How do you grip a protein surface where small greasy patches sit among charges of both signs? That is the problem posed by this site on a type II toxin-antitoxin RelE/ParE family toxin from Alphaproteobacteria. Much of it is loop, with a phenylalanine and several prolines set among arginines, lysines and aspartates. Any charge that a binder covers loses some of its water and needs a partner in return.

The target sequence: MTRALKFRPAARRNVKRLAVFLGEAPESIADALIRKLENETDRLRRTPFIGRPLRDTPLREWITRYGRSAYVIRYTVSDKAVTIVRLWHGKENRPR

The starting design, an 87-residue minibinder: QEWNLTTEEIDELNRLSRAAVKEEFPEYKGLNASARKEKDSYVVTVHLFNDDIDPDEVYEDDILKTVRVRVDAKTGEASIIETRNIQ

Predicted structure:
Amino acid sequence: MTRALKFRPAARRNVKRLAVFLGEAPESIADALIRKLENETDRLRRTPFIGRPLRDTPLREWITRYGRSAYVIRYTVSDKAVTIVRLWHGKENRPR
Amino acid sequence: QEWNLTTEEIDELNRLSRAAVKEEFPEYKGLNASARKEKDSYVVTVHLFNDDIDPDEVYEDDILKTVRVRVDAKTGEASIIETRNIQ
């Protein structure tokens, strides 16, 4: 049975912040990034164990590249869902 | 990488490890974090939290114990080999 994809409130806020940040970039670049992140989170839904586990936590991280930047997806895996906990640009301070 | 297992194979390891944990610690739920291969077995790490927490809403601060489970690669027999309480 295929897992659901869920976003925690913090992850939804991360996406909004990225969209605002990219609003000063050409719109075609922002759209492509959003589509890339949607594809990557859907990929995690199907193959959730490709991200590396974070020591001493139930969290995993998957790092994807778009252009010259890295984007980090932090998530958990249960039997029923892949839950996106946080998303950020590689040049941002990493949350704990 | 977690040693080239398919998602289905990892899911089975996780199921077996959580069953062993549930038998020992029925008051907790678990999320599997990682596994490593040891010759003829796998050692699976499971993070435990209170049974009343939705696994999809767990935070790092909710983790109360970490358990390691050895799962025999041939038989699927699982046993707890380590328990660590989190402060």
């Amino acid at each position: 049975m295929t897992r659901a994809l869920k976003f925690r409130p913090a992850a939804r806020r991360n996406v909004k912040r990225l969209a605002v940040f990219l609003g000063e970039a050409p719109e075609s670049i922002a759209d492509a990034l959003i589509r890339k992140l949607e594809n990557e989170t859907d990929r995690l839904r199907r193959t959730p164990f490709i991200g590396r586990p974070l020591r001493d936590t139930p969290l995993r991280e998957w790092i994807t590249r778009y252009g010259r930047s890295a984007y980090v997806i932090r998530y958990t895996v249960s039997d029923k869902a892949v839950t996106i906990v946080r998303l950020w640009h590689g040049k941002e301070n990493r949350p704990r | 990488q977690e040693w080239n297992l398919t998602t289905e194979e990892i899911d089975e390891l996780n199921r077996l490890s959580r069953a062993a944990v549930k038998e020992e610690f029925p008051e907790y739920k678990g999320l599997n974090a990682s596994a490593r291969k040891e010759k003829d077995s796998y050692v699976v790490t499971v993070h435990l939290f209170n049974d009343d927490i939705d696994p999809d809403e767990v935070y790092e601060d909710d983790i109360l114990k970490t358990v390691r489970v050895r799962v025999d690669a041939k038989t699927g027999e699982a046993s707890i080999i380590e328990t660590r309480n989190i402060q």

Every structure and outcome here comes from computation, and none has been measured in the lab. Each mutant is compared with the parent, meaning the best design so far. Edits are always to the binder, and target residues are labelled as such, which matters because both chains have a D56.

## Mutant 1: D11E, D56N

Q: Binder D11, in the first helix, forms a salt bridge with target R3. Binder D56, in a loop, pairs with target K6 and hydrogen bonds to target S78 and R8. How would you describe the impact of D11E and D56N on binding?

A: Strongly negative, the prediction says. No reliable bound arrangement emerges. One edit lengthens an acid and the other removes a charge, so either could upset a salt bridge.

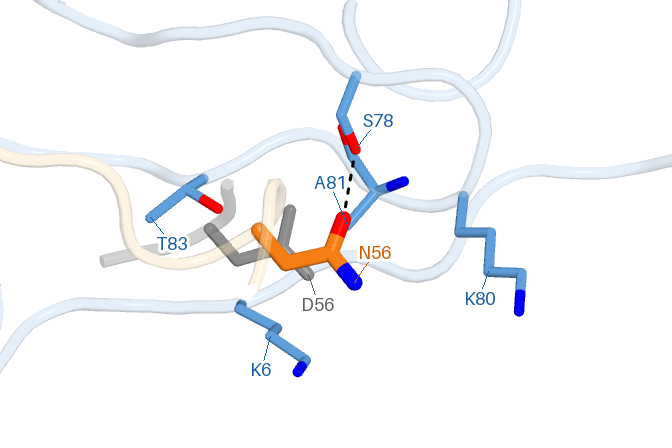
D56N near target K6, S78 and T83, with the old side chain gray, the new one orange and target residues blue. Throughout, dashed lines are the polar contacts of just the one model drawn; the text goes by what most predictions agree on, which may be fewer bonds.

## Mutant 2: Q1N, E57D

Q: Binder Q1, at the chain's tip, has no lasting target contact, and binder loop residue E57 only grazes target R8. What do Q1N and E57D do to affinity?

A: They raise predicted affinity, and this becomes the parent. N1 remains free, while D57 forms a salt bridge with target R8. Binder D56 trades its backbone hydrogen bond with target R8 for one with target T83, and settles against target A81. The shorter acid may position its charge better, though the two edits are not separated.

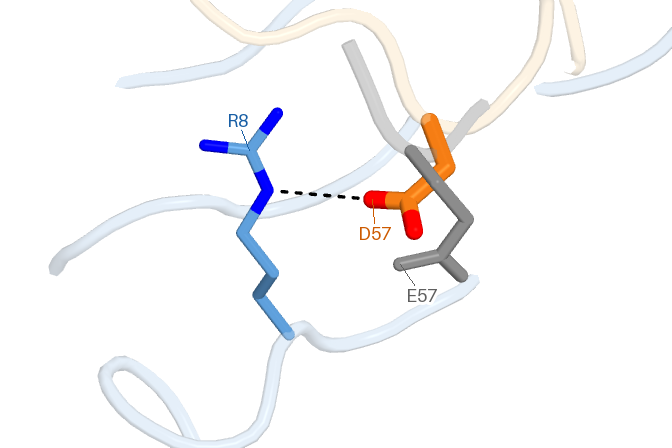
E57D beside target R8.

## Mutant 3: R18Y, D56E, R84A

Q: Consider R18Y, D56E and R84A. The binder's helical R18 pairs with target D79, its D56 with target K6, and its last strand's R84 with target D56. Do the edits raise, lower or preserve binding?

A: They lower predicted binding sharply, leaving no dependable pose. Removing two positive partners while lengthening an acid probably disturbs too much charge pairing.

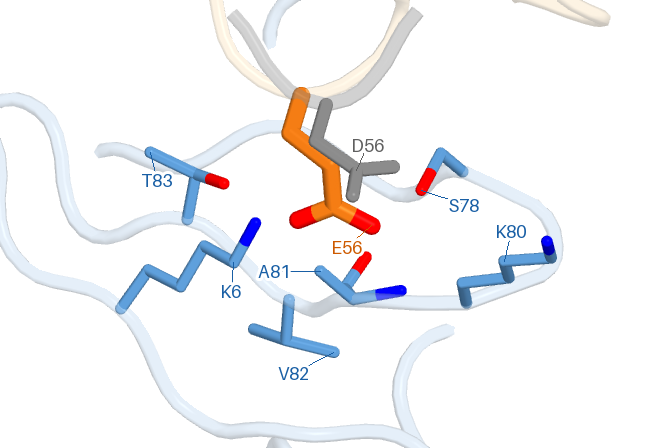
D56E laid onto the parent's pose, near target K6, S78 and T83.

## Mutant 4: A33K, D57I

Q: Binder A33, in the first strand, makes a backbone hydrogen bond to target R60, and binder D57 pairs with target R8. What is the impact of A33K and D57I?

A: Very negative, by the computation, and the binder's placement becomes uncertain. Isoleucine cannot keep the salt bridge, and lysine may crowd a spot where the backbone approaches the target closely.

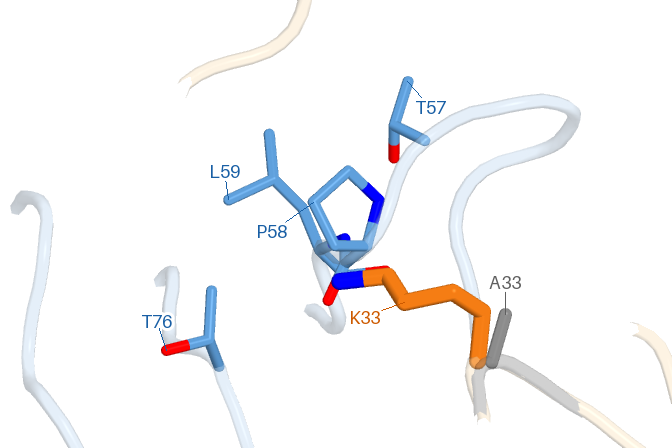
A33K laid onto the parent's pose, near target T57, P58, L59 and T76.

## Mutant 5: W3N, H47V, Y59E

Q: In the binder's loops, W3 has no regular partner and Y59 leans on target R8. Binder H47, in the second strand, lies against target D56, T57 and P58 and hydrogen bonds to the target T57 backbone. What do W3N, H47V and Y59E do to affinity?

A: They raise it in the model, and all three are carried forward. N3 stays unengaged, V47 rests on target T57 and P58, and E59 takes over the salt bridge to target R8 from binder D57. Binder R68 now pairs with target D56, and binder D56 returns its backbone bond from target T83 to target R8. A compact hydrophobe plausibly suits the proline, but the credit belongs to the set.

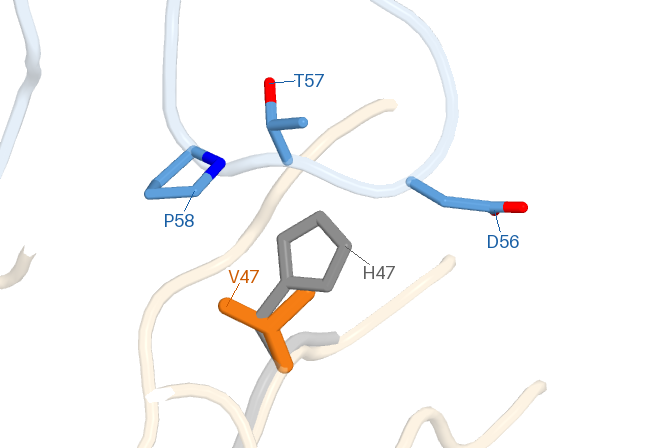
H47V beside target D56, T57 and P58.

## Mutant 6: D11W, D57L

Q: Consider D11W and D57L. Binder D11 pairs with target R3, while binder D57 now only brushes target R8. Does binding rise, fall or hold?

A: Predicted binding falls steeply. W11 lies against target R3, F49 and V77, L57 hardly reaches target R8, and the binder shifts on the target. The added hydrophobic contact apparently cannot make up for the lost acids and the altered fit.

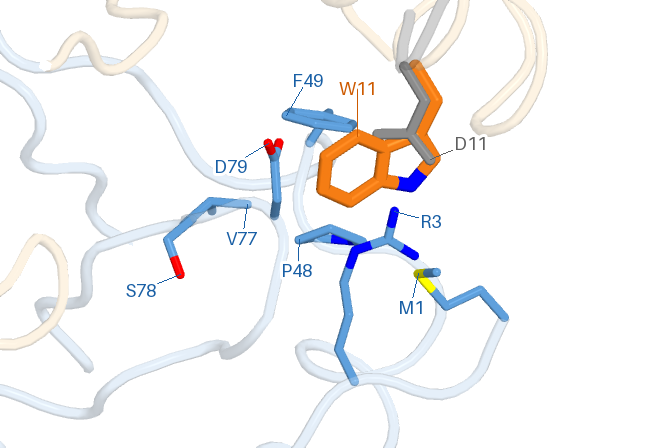
D11W among target R3, F49 and V77.

## Mutant 7: L31M, D56L, E59D

Q: Binder L31, in the first strand, touches target P58 and S78. Binder D56 engages target K6, S78 and R8, and binder E59 pairs with target R8. How would you describe the impact of L31M, D56L and E59D?

A: Heavily negative, as modelled. M31 keeps only target P58, and D59 cedes target R8 to binder D57. L56 still touches target K6, but its salt bridge and hydrogen bonds are gone. That is a likely cost, since leucine resembles aspartate in shape but offers none of its polar chemistry.

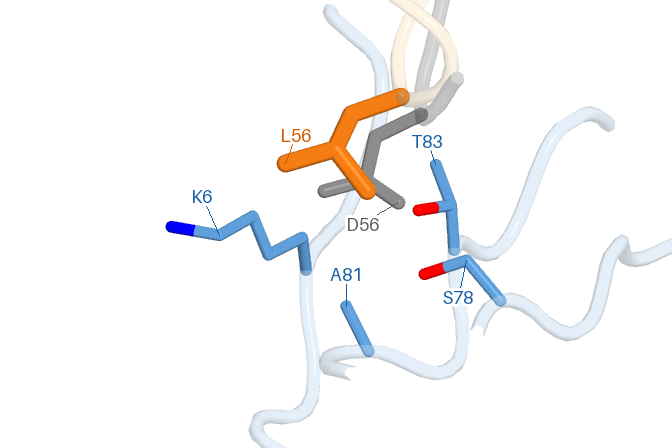
D56L near target K6, S78, A81 and T83.

## Mutant 8: K39P, R84K

Q: Binder loop residue K39 makes no steady contact, and in this parent R84 only skims target D56. What do K39P and R84K do to affinity?

A: They leave predicted affinity about where it is, so mutant 5 remains the parent. Neither new residue holds on to the target, which suggests there is little here to lose.

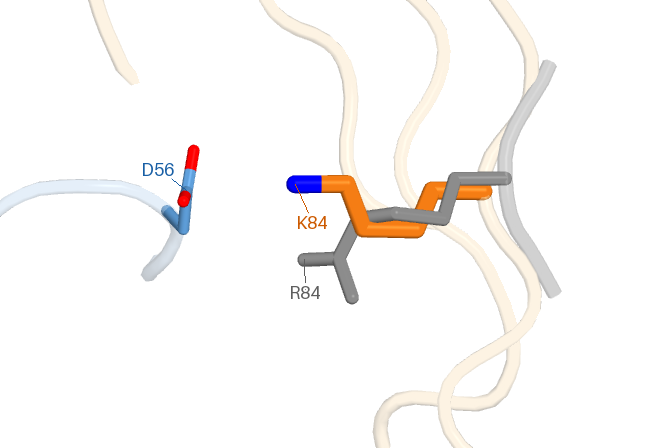
R84K near target D56.

## Mutant 9: D11E, R18P

Q: Consider D11E and R18P, both in the binder's first helix, where the old residues pair with target R3 and D79 respectively. Do they raise, lower or preserve binding?

A: They lower computed binding greatly, and no convincing complex forms. Proline removes a charge and tends to break helices. D11E has now appeared in two large losses, though never alone, so its extra reach may also hurt.

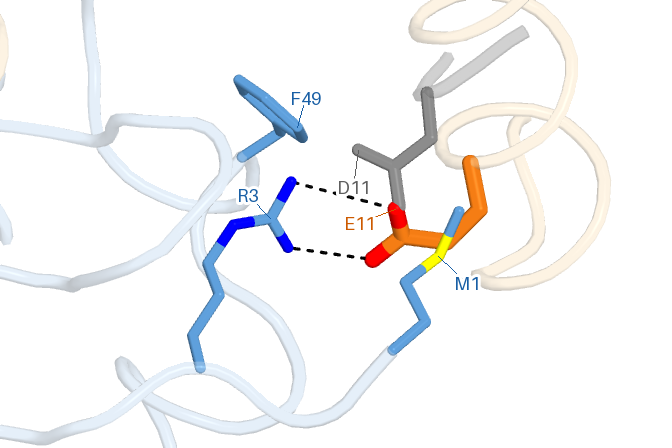
D11E near target M1, R3 and F49.

## Mutant 10: D11A, V58T

Q: Binder D11 pairs with target R3, and binder loop residue V58 makes a backbone hydrogen bond to target R8. What impact do D11A and V58T have?

A: A large negative one is predicted, with no trustworthy pose. Threonine could in principle keep a backbone bond, whereas alanine cannot form a salt bridge. That makes D11A the more obvious suspect without clearing V58T.

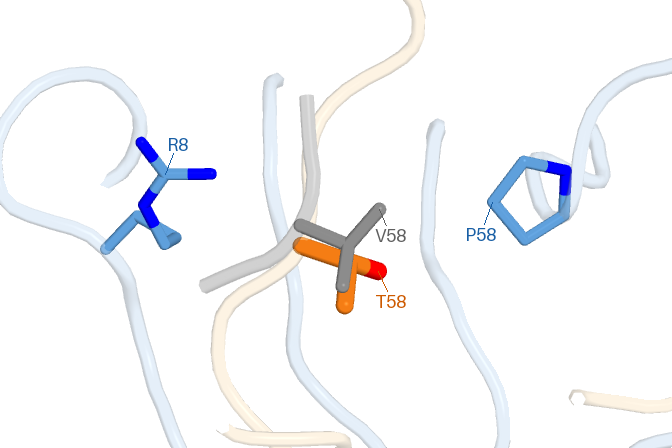
V58T near target R8 and P58.

## Mutant 11: V47A, D57E, N85D

Q: Binder V47 sits on target T57 and P58, binder D57 grazes target R8, and binder N85, in the last strand, has no stable partner. What do V47A, D57E and N85D do to affinity?

A: They leave it essentially alone in the model and are not kept. A47 retains target P58, while E57 and D85 add nothing firm. Binder A33 gains contact with target D56 and T57, and binder T7 with target P48, perhaps offsetting the smaller side chain.

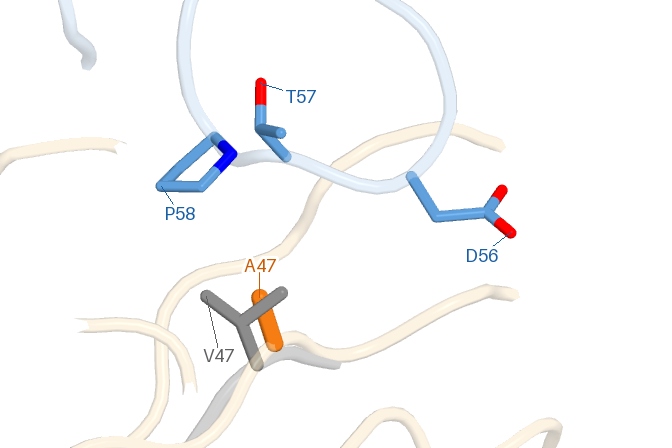
V47A beside target D56, T57 and P58.

## Mutant 12: I10R, D56P, V58T

Q: Consider I10R, D56P and V58T. Binder I10, in the first helix, rests on target F49. Binder D56 holds target K6 and S78 and, like V58, makes a backbone bond to target R8. Does binding rise, fall or hold?

A: It is predicted to fall a long way, and the pose is unresolved. Arginine puts a charge on a hydrophobic contact, while proline removes an acid and constrains the loop. Any of the three edits could contribute.

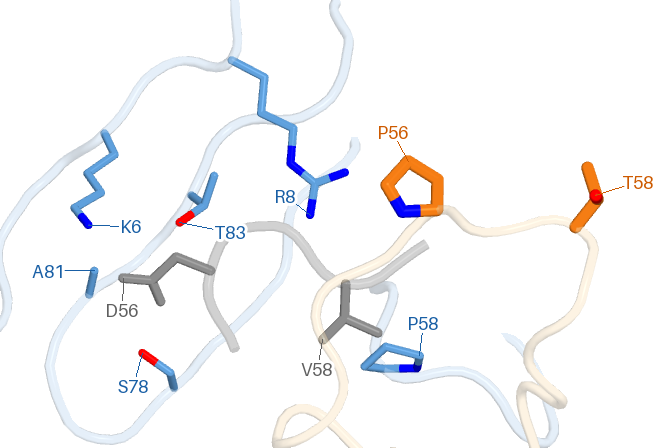
D56P and V58T laid onto the parent's pose, near target K6, R8, P58 and S78.

## Mutant 13: L31V, E59Y

Q: Binder L31 touches target P58 and S78, and binder E59 pairs with target R8. How would you describe the impact of L31V and E59Y?

A: Negligible, according to the prediction, so the parent stands. V31 keeps both contacts, and Y59 leans on target R8. Binder D57 picks up the salt bridge, suggesting that acids in this loop can sometimes cover for each other.

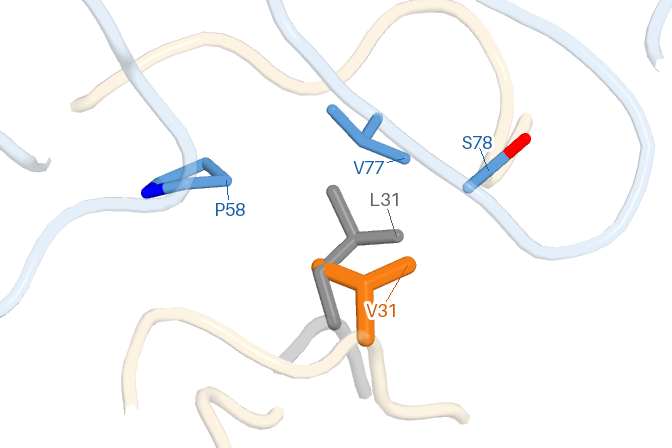
L31V beside target P58, V77 and S78.

## Mutant 14: N32G, I63V, R84K

Q: Binder N32, in the first strand, has no persistent contact. Binder loop residue I63 lies on target P58, and binder R84 skims target D56. What do N32G, I63V and R84K do to affinity?

A: They raise computed affinity, giving a new parent. G32 stays free, V63 keeps target P58, and K84 forms a salt bridge with target D56. Binder N1 now touches target T47 and hydrogen bonds to the backbone of target F49 and I50. Meanwhile binder L31 lets go of target P58, and binder D56 and E59 lose their bonds to target R8. R84K brings no gain in mutant 8, so the benefit may depend on the other edits letting the interface resettle.

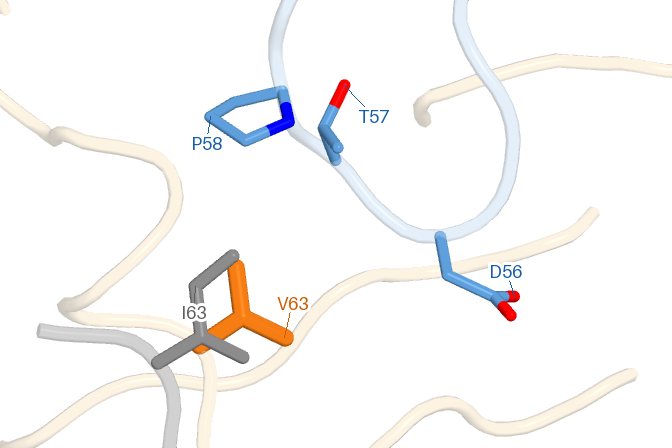
I63V beside target D56, T57 and P58.

## Mutant 15: I10T, V47I, E60T

Q: Consider I10T, V47I and E60T. Binder I10 touches target F49, binder V47 touches target T57 and P58, and binder loop residue E60 touches target T57 and L59. Do the edits raise, lower or preserve binding?

A: They roughly preserve predicted binding and are not carried forward. T10 and I47 keep the same partners, while T60 keeps only target T57. Binder N1 loses much of its grip, but binder D57 regains its salt bridge to target R8, so the changes may balance out.

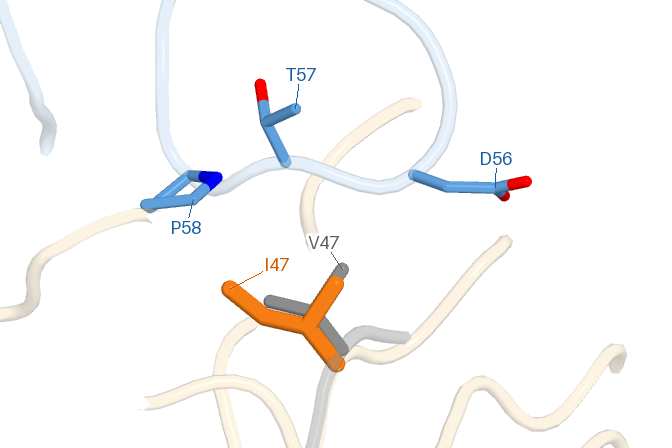
V47I beside target D56, T57 and P58.

## Mutant 16: E2M, L31R, V58F

Q: Binder E2, near the chain's tip, pairs with target R60 and shares a backbone hydrogen bond with target F49. Binder L31 touches target S78, and binder V58 contacts target R8 and P58. What is the impact of E2M, L31R and V58F?

A: Severely negative in the model, which finds no dependable placement. A lost salt bridge and crowding by two larger side chains are both plausible causes.

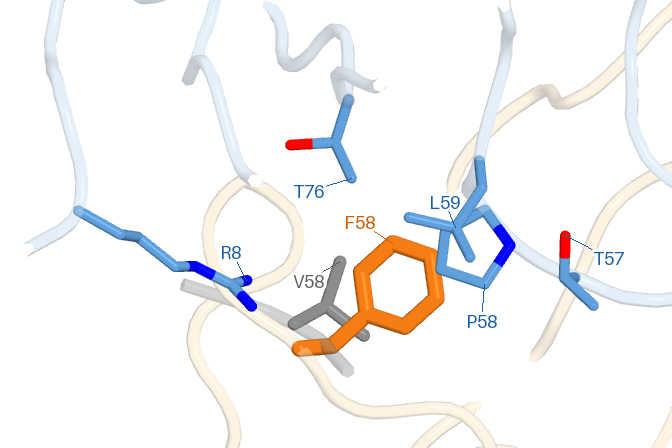
V58F laid onto the parent's pose, near target R8, P58 and L59.

## Mutant 17: L31F, D56M, E60Q

Q: Binder L31 touches target S78, binder D56 engages target K6, S78, A81 and T83, and binder E60 lies against target T57 and L59. What do L31F, D56M and E60Q do to affinity?

A: They reduce expected affinity drastically, with no clear pose to inspect. Methionine cannot pair with target K6, and the loss fits the other replacements of binder D56. The bulkier F31 and neutral Q60 may add to it.

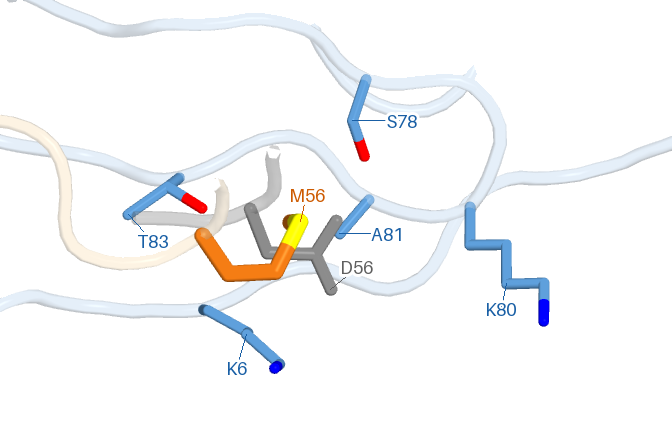
D56M near target K6, S78, A81 and T83.

## What this target wants

The best design is mutant 14, which carries Q1N, W3N, N32G, H47V, E57D, Y59E, I63V and R84K. It is predicted to bind far better than the start, with a confidently modelled interface.

Its sequence: NENNLTTEEIDELNRLSRAAVKEEFPEYKGLGASARKEKDSYVVTVVLFNDDIDPDDVEEDDVLKTVRVRVDAKTGEASIIETKNIQ

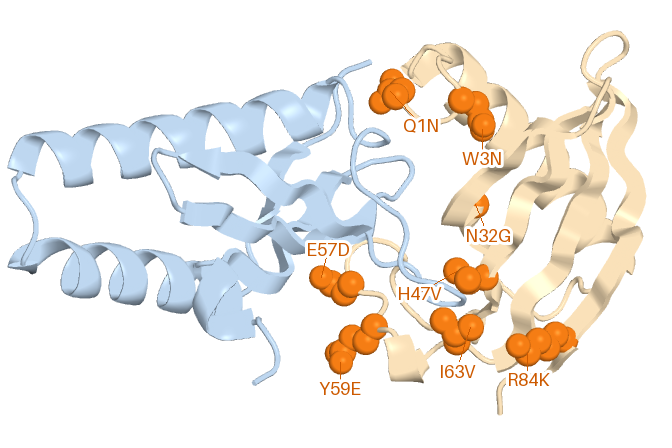
The final complex, with the target pale blue, the binder pale orange and side chains that differ from the start as orange spheres.

Above all, the predictions favor keeping two binder aspartates: D11 facing target R3, and D56 facing target K6 and S78. Every mutant that replaces either fares far worse, even with glutamate, though each also carries other edits. The best design also pairs binder E2 with target R60, binder R18 with target D79, and binder K84 with target D56. Acids at binder positions 57 and 59 suit target R8, although their salt bridges come and go.

Between the charges, the predictions favor modest, mostly hydrophobic side chains. Binder valines at 47, 58 and 63 gather around target P58, and position 47 also tolerates alanine or isoleucine. Leucine or valine fits binder position 31, and isoleucine or threonine at binder position 10 covers target F49.

The changes to avoid, judging from the combinations predicted to do badly, are hydrophobic replacements for the interface acids, proline at binder 18 or 56, and large or positive side chains at binder 10, 31, 33 or 58.